The binder covered a surface of an S1 motif domain-containing protein from an Acidobacteriota bacterium, stretching from charged loops across exposed strands to a helix near the C-terminus. Structures and binding effects here were computed, not measured.

Target sequence: MEWKKVKFMQDRVGEDFDGLIVSVTKFGLFVELTDLFVEGLVPLGTLTDDRYTYHENTRQIIGQRSRKTYSLGQRVRVIVDRIDPVEKKIQFALLEEEERSTLRAKKKK

Starting binder sequence: SDEAYREAFREKAAELERIREDAAREVEAASPAARAALQDEYEDFQENARGILREIRGHGNLRVALVLLSRAARNASEEKDEIIELLRALD

Computed backbone of the complex, before any changes:
């Protein structure tokens, strides 16, 4: 992660952005923000709406109950969660439409 | 405000705890045979819900913490309903 991108994103922790899944791994979803060309990780453990597992054959993360599937090339919305200064990585959390509405109702500027 | 997010978090955490307690009450009330048949699924449910609470507690980003907890409560409610349905089928 370039220092400039890290600095830029520090002021945007808690903000949400449109992104594209650019890689799916056993660690989670790597997402690139479409307008900012910034990459970060949605950790597998943050997908708490189901029991998700990584499927190596198809390179998908799939929810056991819902069968909700995350694949390369999917568009998603993410919140900037935190920046890991040691690994120089940005961590995102996935944001669903329901959560966008609820989150906006609770948000304070 | 941070206060609004903290209050929402406490409310949702209490909801998840109530879901855990409701599941415990239903399993306790079930026949010994039904309890035994679902013991592994029930223990996994409880460990997952407790683990999420423990992991999210003290999360520095309150907005993310609330999102994760809200998802977890929704999932826990679904899993509880499945356990109760199976218990009834076994009684």
């Amino acid at each position: 992660m370039e220092w400039k991108k890290v600095k830029f994103m520090q002021d945007r922790v808690g903000e949400d952005f449109d992104g594209l899944i650019v890689s799916v791994t056993k660690f989670g979803l790597f997402v690139e923000l479409t307008d900012l060309f910034v990459e970060g990780l949605v950790p597998l453990g943050t997908l708490t709406d189901d029991r998700y597992t990584y499927h190596e054959n198809t390179r998908q993360i799939i929810g056991q109950r819902s069968r909700k599937t995350y694949s390369l090339g999917q568009r998603v919305r993410v919140i900037v969660d935190r920046i890991d200064p040691v690994e120089k990585k940005i961590q995102f959390a996935l944001l669903e439409e329901e959560e966008r509405s609820t989150l906006r109702a609770k948000k304070k500027k | 405000s941070d206060e609004a997010y903290r209050e929402a978090f406490r409310e949702k955490a209490a909801e998840l705890e109530r879901i855990r307690e409701d599941a415990a009450r239903e399993v306790e009330a079930a026949s010994p045979a039904a309890r035994a048949a679902l013991q592994d699924e029930y223990e996994d449910f409880q460990e997952n819900a407790r683990g999420i609470l423990r992991e999210i507690r003290g999360h520095g980003n309150l907005r993310v913490a609330l999102v994760l907890l809200s998802r977890a409560a929704r999932n826990a409610s679904e899993e509880k309903d499945e356990i109760i349905e199976l218990l009834r089928a076994l009684d």

The binder was a 91-residue minibinder. Its helix 3 lay along target T46, T48, I79 and A93, the preceding loop met target D81, and helix 2 reached target R51. This design was the first baseline, the best so far, to which mutations were applied.

## Design 1

The mutations were A to K at position 4, F to W at 45, I to M at 52 and N to Y at 61. Binder A4 had no steady contact, F45 grazed target R51, I52 touched target T48, and N61 hydrogen-bonded to the backbone of target V80 and D81. Predicted affinity fell sharply. Binder Y61 lay against target V13 and G14 without those bonds, a plausible but unisolated cause.

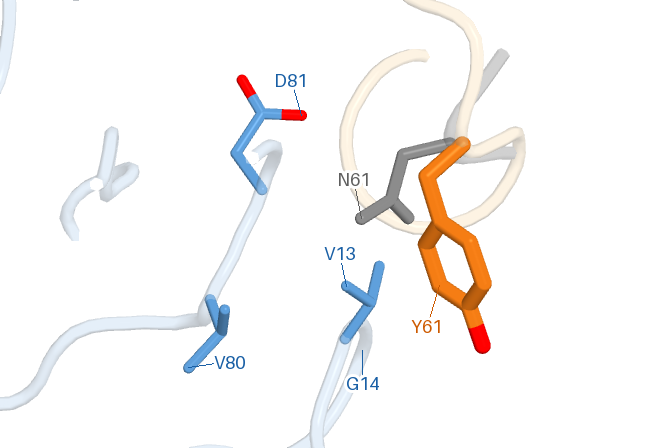
N to Y at position 61 near target V13, G14, V80 and D81, with the old side chain gray, the new orange and target residues blue. The close-ups each come from a single predicted structure, whose polar contacts are dashed; the discussion ignores those that don't recur across predictions.

## Design 2

This design combined E to R at position 28, A to E at 33, N to F at 48 and I to V at 84. Only binder N48 had a steady contact, with target R51. It ranked far lower. Binder F48 packed against target D50 and R51, but the salt bridge from binder D44 and the backbone bonds from N61 disappeared, suggesting disturbed polar anchoring.

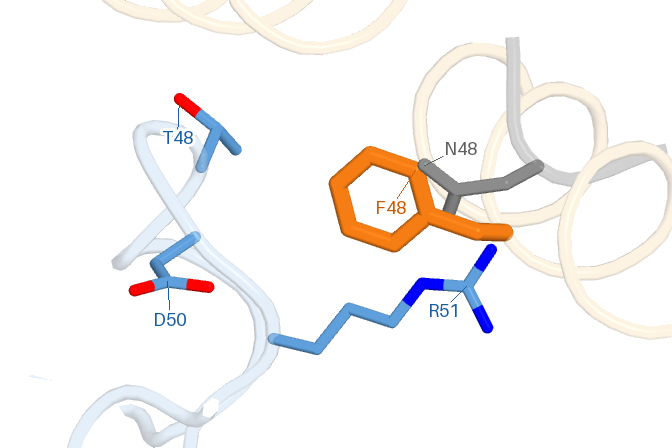
N to F at position 48, with target T48, D50 and R51.

## Design 3

D to S at position 44 replaced a helix 2 residue salt-bridged to target R51. The calculation disfavored it. Serine still hydrogen-bonded to that arginine, so the negative charge probably mattered.

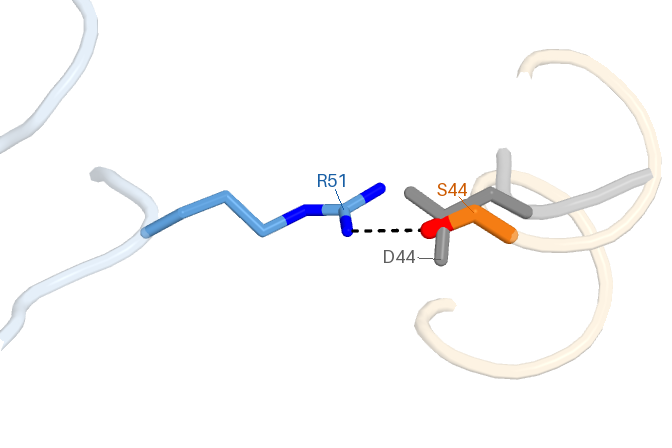
D to S at position 44 beside target R51.

## Design 4

The mutations were S to Y at position 1, N to Q at 48, and R to Y at both 63 and 71. Binder S1 had no steady partner and N48 touched target R51, while the arginines bonded to the backbone of target G14 and L94, respectively. The design was far inferior by the score. It could not be placed reliably, leaving the cause unresolved.

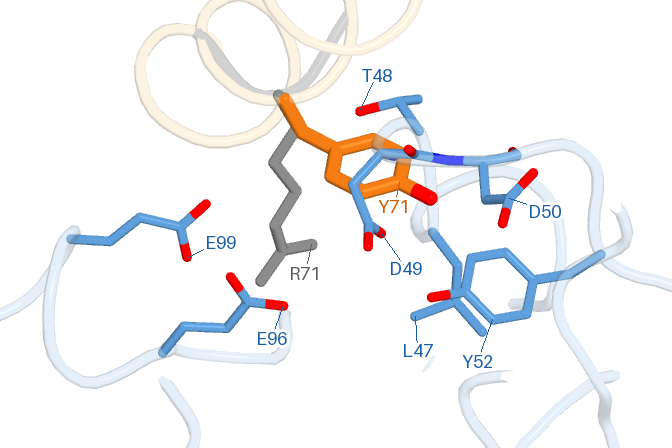
R to Y at position 71, overlaid on the earlier pose, near target T48, D49, E96 and E99.

## Design 5

R to E at position 63 reversed a helix 3 charge near target K107, where arginine had bonded to target G14 and touched L103. Predicted affinity fell. Glutamate formed a salt bridge with the lysine, which apparently could not repay the loss of both earlier contacts.

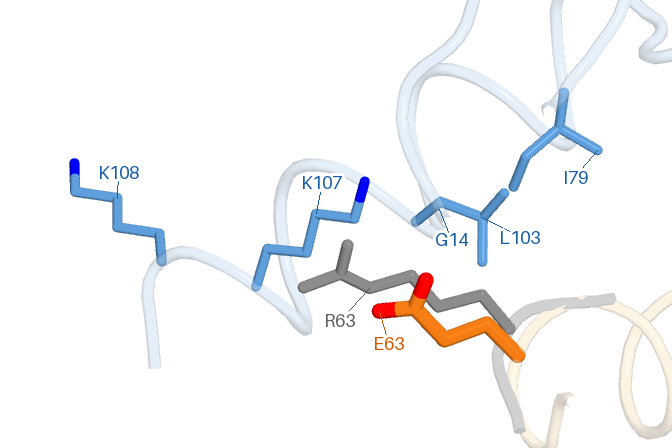
R to E at position 63, with target G14, L103 and K107.

## Design 6

Here the mutations were N to A at position 48, L to I at 66, R to Y at 74 and E to Q at 79. Binder N48 touched target R51, L66 had no steady contact, and R74 and E79 formed salt bridges with target E96 and R51, respectively. The calculation strongly disfavored the combination. Binder I66 reached target L103, but both bridges and that of binder D44 were lost, probably outweighing the gain.

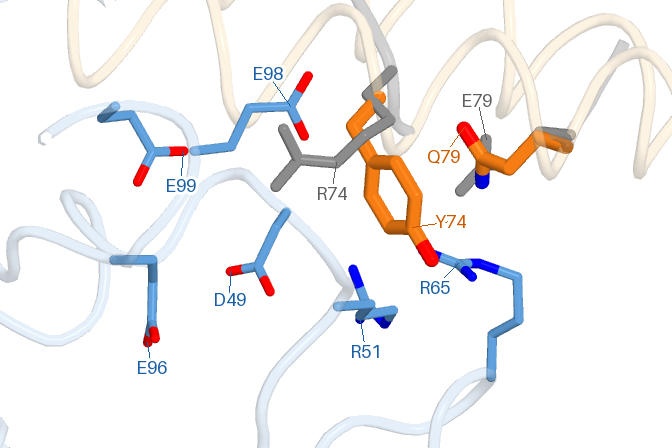
R to Y at position 74 and E to Q at 79, near target R51, R65 and E96.

## Design 7

R to E at position 71 altered a helix 3 residue that touched target T48 and D49, bonded to the L94 backbone and paired with E99. The design ranked much lower. Glutamate hydrogen-bonded to target T48 but sat near the acidic D49 and E99, making repulsion a likely reason.

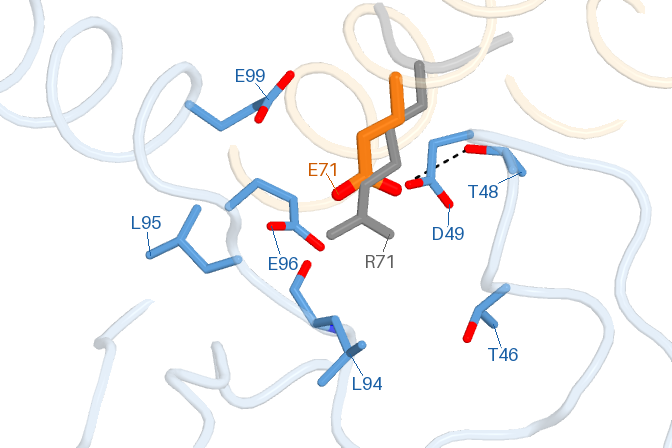
R to E at position 71 among target T48, D49, L94 and E99.

## Design 8

This design carried S to D at position 1, D to T at 44, R to E at 54 and H to Y at 59. Binder D44 paired with target R51 and H59 hydrogen-bonded to target D81; the others lacked steady contacts. Predicted affinity dropped steeply. No dependable binding arrangement emerged, perhaps because two polar anchors changed together.

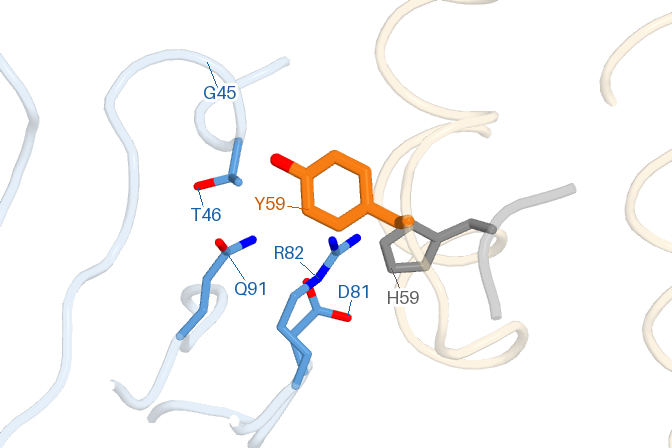
H to Y at position 59, near target T46, D81 and R82.

## Design 9

The mutations were Y to P at position 5, N to F at 48, A to K at 72 and E to F at 79. Binder N48 and E79 met target R51, Y5 brushed target L103 and K107, and A72 brushed target T48. By the score, the result was greatly inferior. Its placement was uncertain, though proline could have disrupted helix 1.

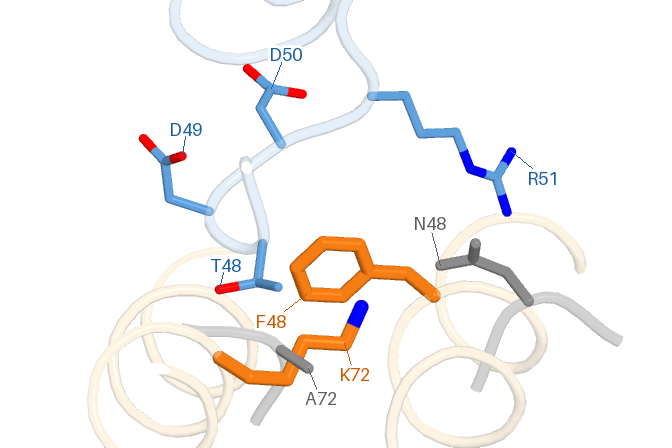
N to F at position 48 and A to K at 72, near target T48 and R51.

## Design 10

E to I at position 79 replaced a helix 3 residue salt-bridged to target R51. The design ranked far below the baseline. Isoleucine only grazed target R65, and the distant binder N61 lost its backbone bonds, suggesting that the bridge helped position the whole helix.

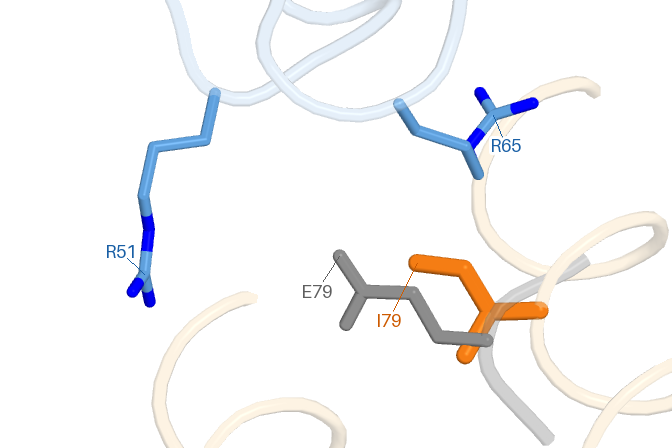
E to I at position 79, with target R51 and R65.

## Design 11

L to Y at position 68 enlarged a helix 3 residue that touched target T46 and bonded to T48 through a backbone hydrogen bond. It was disfavored by the calculation. Tyrosine reached target D81 and A93, but the T48 bond vanished and binder D44 lost its salt bridge. The ring may have shifted the binder.

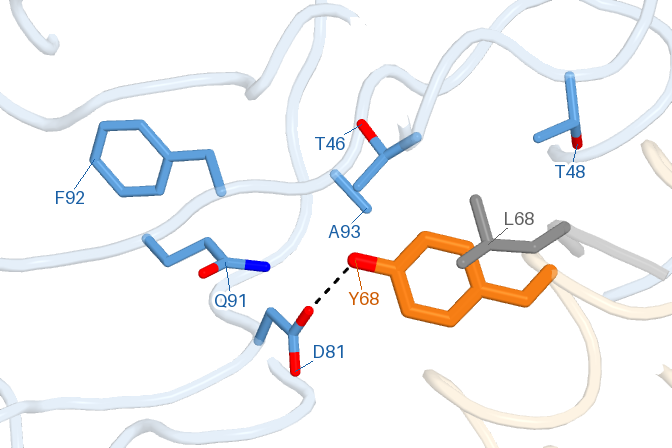
L to Y at position 68, with target T46, T48, D81 and A93.

## Design 12

This design joined S to D at position 1, Y to D at 5, D to V at 44 and H to Y at 59. Binder S1 and Y5 made little or no contact, whereas D44 and H59 held target R51 and D81, respectively. Predicted affinity fell greatly. As in design 8, which also replaced both anchors, the complex could not be modelled with confidence.

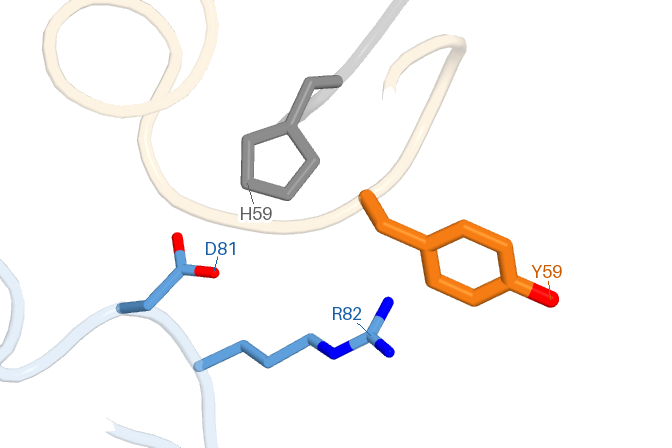
H to Y at position 59 beside target D81 and R82.

## Design 13

Helix 3 received L to F at position 66, L to V at 68, N to G at 75 and E to Q at 78. Binder L66 had no steady contact, L68 met target T46 and T48, N75 met target D49 and R65, and E78 touched target R65. The design was superior by the score, and all four mutations entered the baseline.

Binder F66 packed against target E99, T102 and L103, V68 fitted against both threonines, and Q78 hydrogen-bonded to target R65, while G75 made little contact. Broader packing on the target helix may have helped, although no mutation was tested alone.

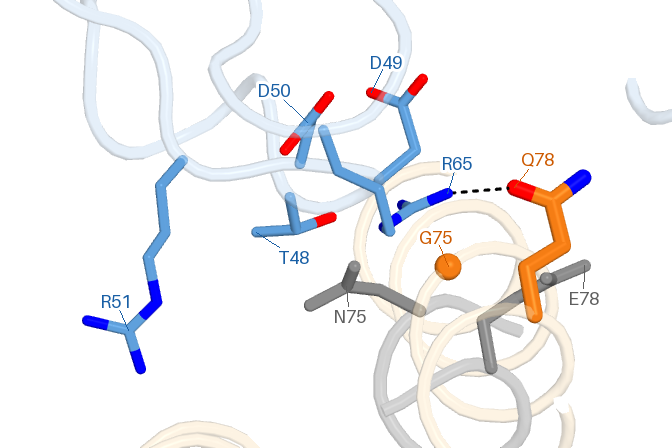
N to G at position 75 and E to Q at 78, near target D49 and R65.

## Design 14

R to Q at position 63 replaced an arginine that now both touched and hydrogen-bonded to target G14. Predicted affinity rose, and the mutation was carried forward. Glutamine packed against target G14, I79 and L103. A neutral side chain probably suited this largely nonpolar patch better than arginine or the earlier glutamate.

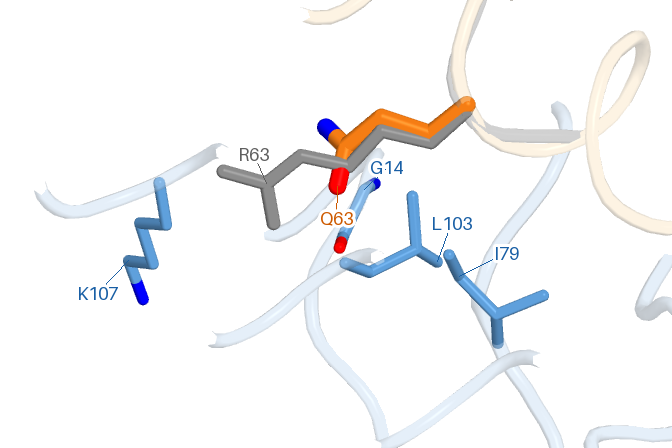
R to Q at position 63, with target G14, I79, L103 and K107.

## Design 15

The mutations were S to N at position 1, D to I at 44, R to F at 71 and E to D at 79. Binder S1 and E79 now made only glancing contacts, while D44 paired with target R51, and R71 with target D49 and E96. The calculation heavily disfavored the design. It had no reliable placement, plausibly because those salt bridges were removed.

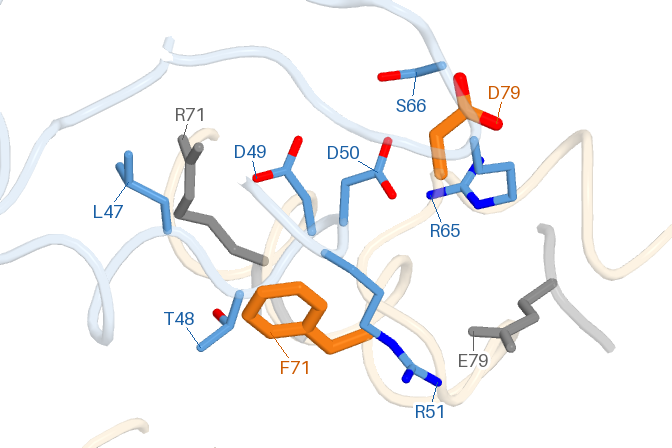
R to F at position 71 and E to D at 79, overlaid on the earlier pose, near target D49, R51 and R65.

## Design 16

V to N at position 67 changed a helix 3 residue resting against target L95 and E99. The design ranked much lower. Asparagine touched target I79 and bonded to the L94 backbone, while binder Q63 and F66 each lost a packing contact. A polar amide apparently fitted this site poorly.

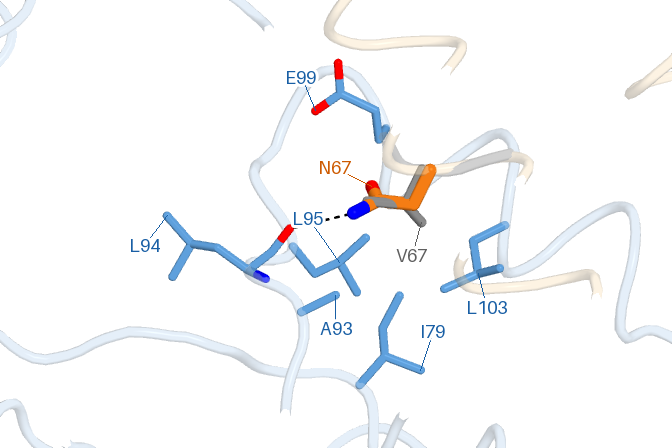
V to N at position 67 among target I79, L94, L95 and E99.

## Design 17

This design combined A to V at position 4, Q to L at 63, E to Y at 79 and E to M at 82. Binder A4 touched target K106, Q63 touched target G14, I79 and L103, and both glutamates grazed target R65. It was inferior by the score. Binder V4 and L63 kept the same partners, and Y79 and M82 packed against target R65. Binder R74 lost a bridge to target E98, but the contacts did not clearly explain the result.

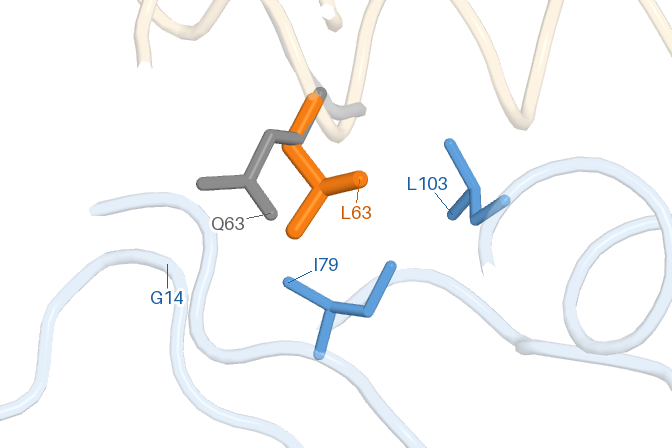
Q to L at position 63, with target G14, I79 and L103.

## What the predictions favor

Design 14 was the best overall and ranked far above the start, with a confidently predicted interface. It carried F66, V68, G75, Q78 and Q63.

Final binder sequence: SDEAYREAFREKAAELERIREDAAREVEAASPAARAALQDEYEDFQENARGILREIRGHGNLQVAFVVLSRAARGASQEKDEIIELLRALD

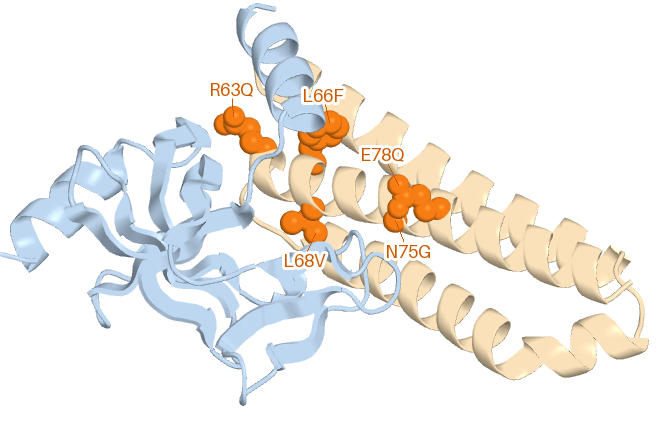
The final complex, with the target pale blue, the binder pale orange and side chains differing from the start as orange spheres.

Against this target, the predictions favored a helix with compact nonpolar side chains at binder positions 64, 67 and 68, covering target I79, A93, L95 and T46. Neutral Q63 suited the patch beside target L103, as did aromatic F66, though its evidence came from a combination.

Around this core, they favored acidic binder D44 and E79 toward target R51, and basic R71 and R74 toward the target's acidic D49, E96, E98 and E99. Binder H59 and N61 supplied hydrogen bonds around target D81, and several lower-ranking designs lost those of N61. The substitutions to avoid were glutamate at binder position 63 or 71, asparagine at 67, tyrosine at 68, and removal of the charge at 44 or 79.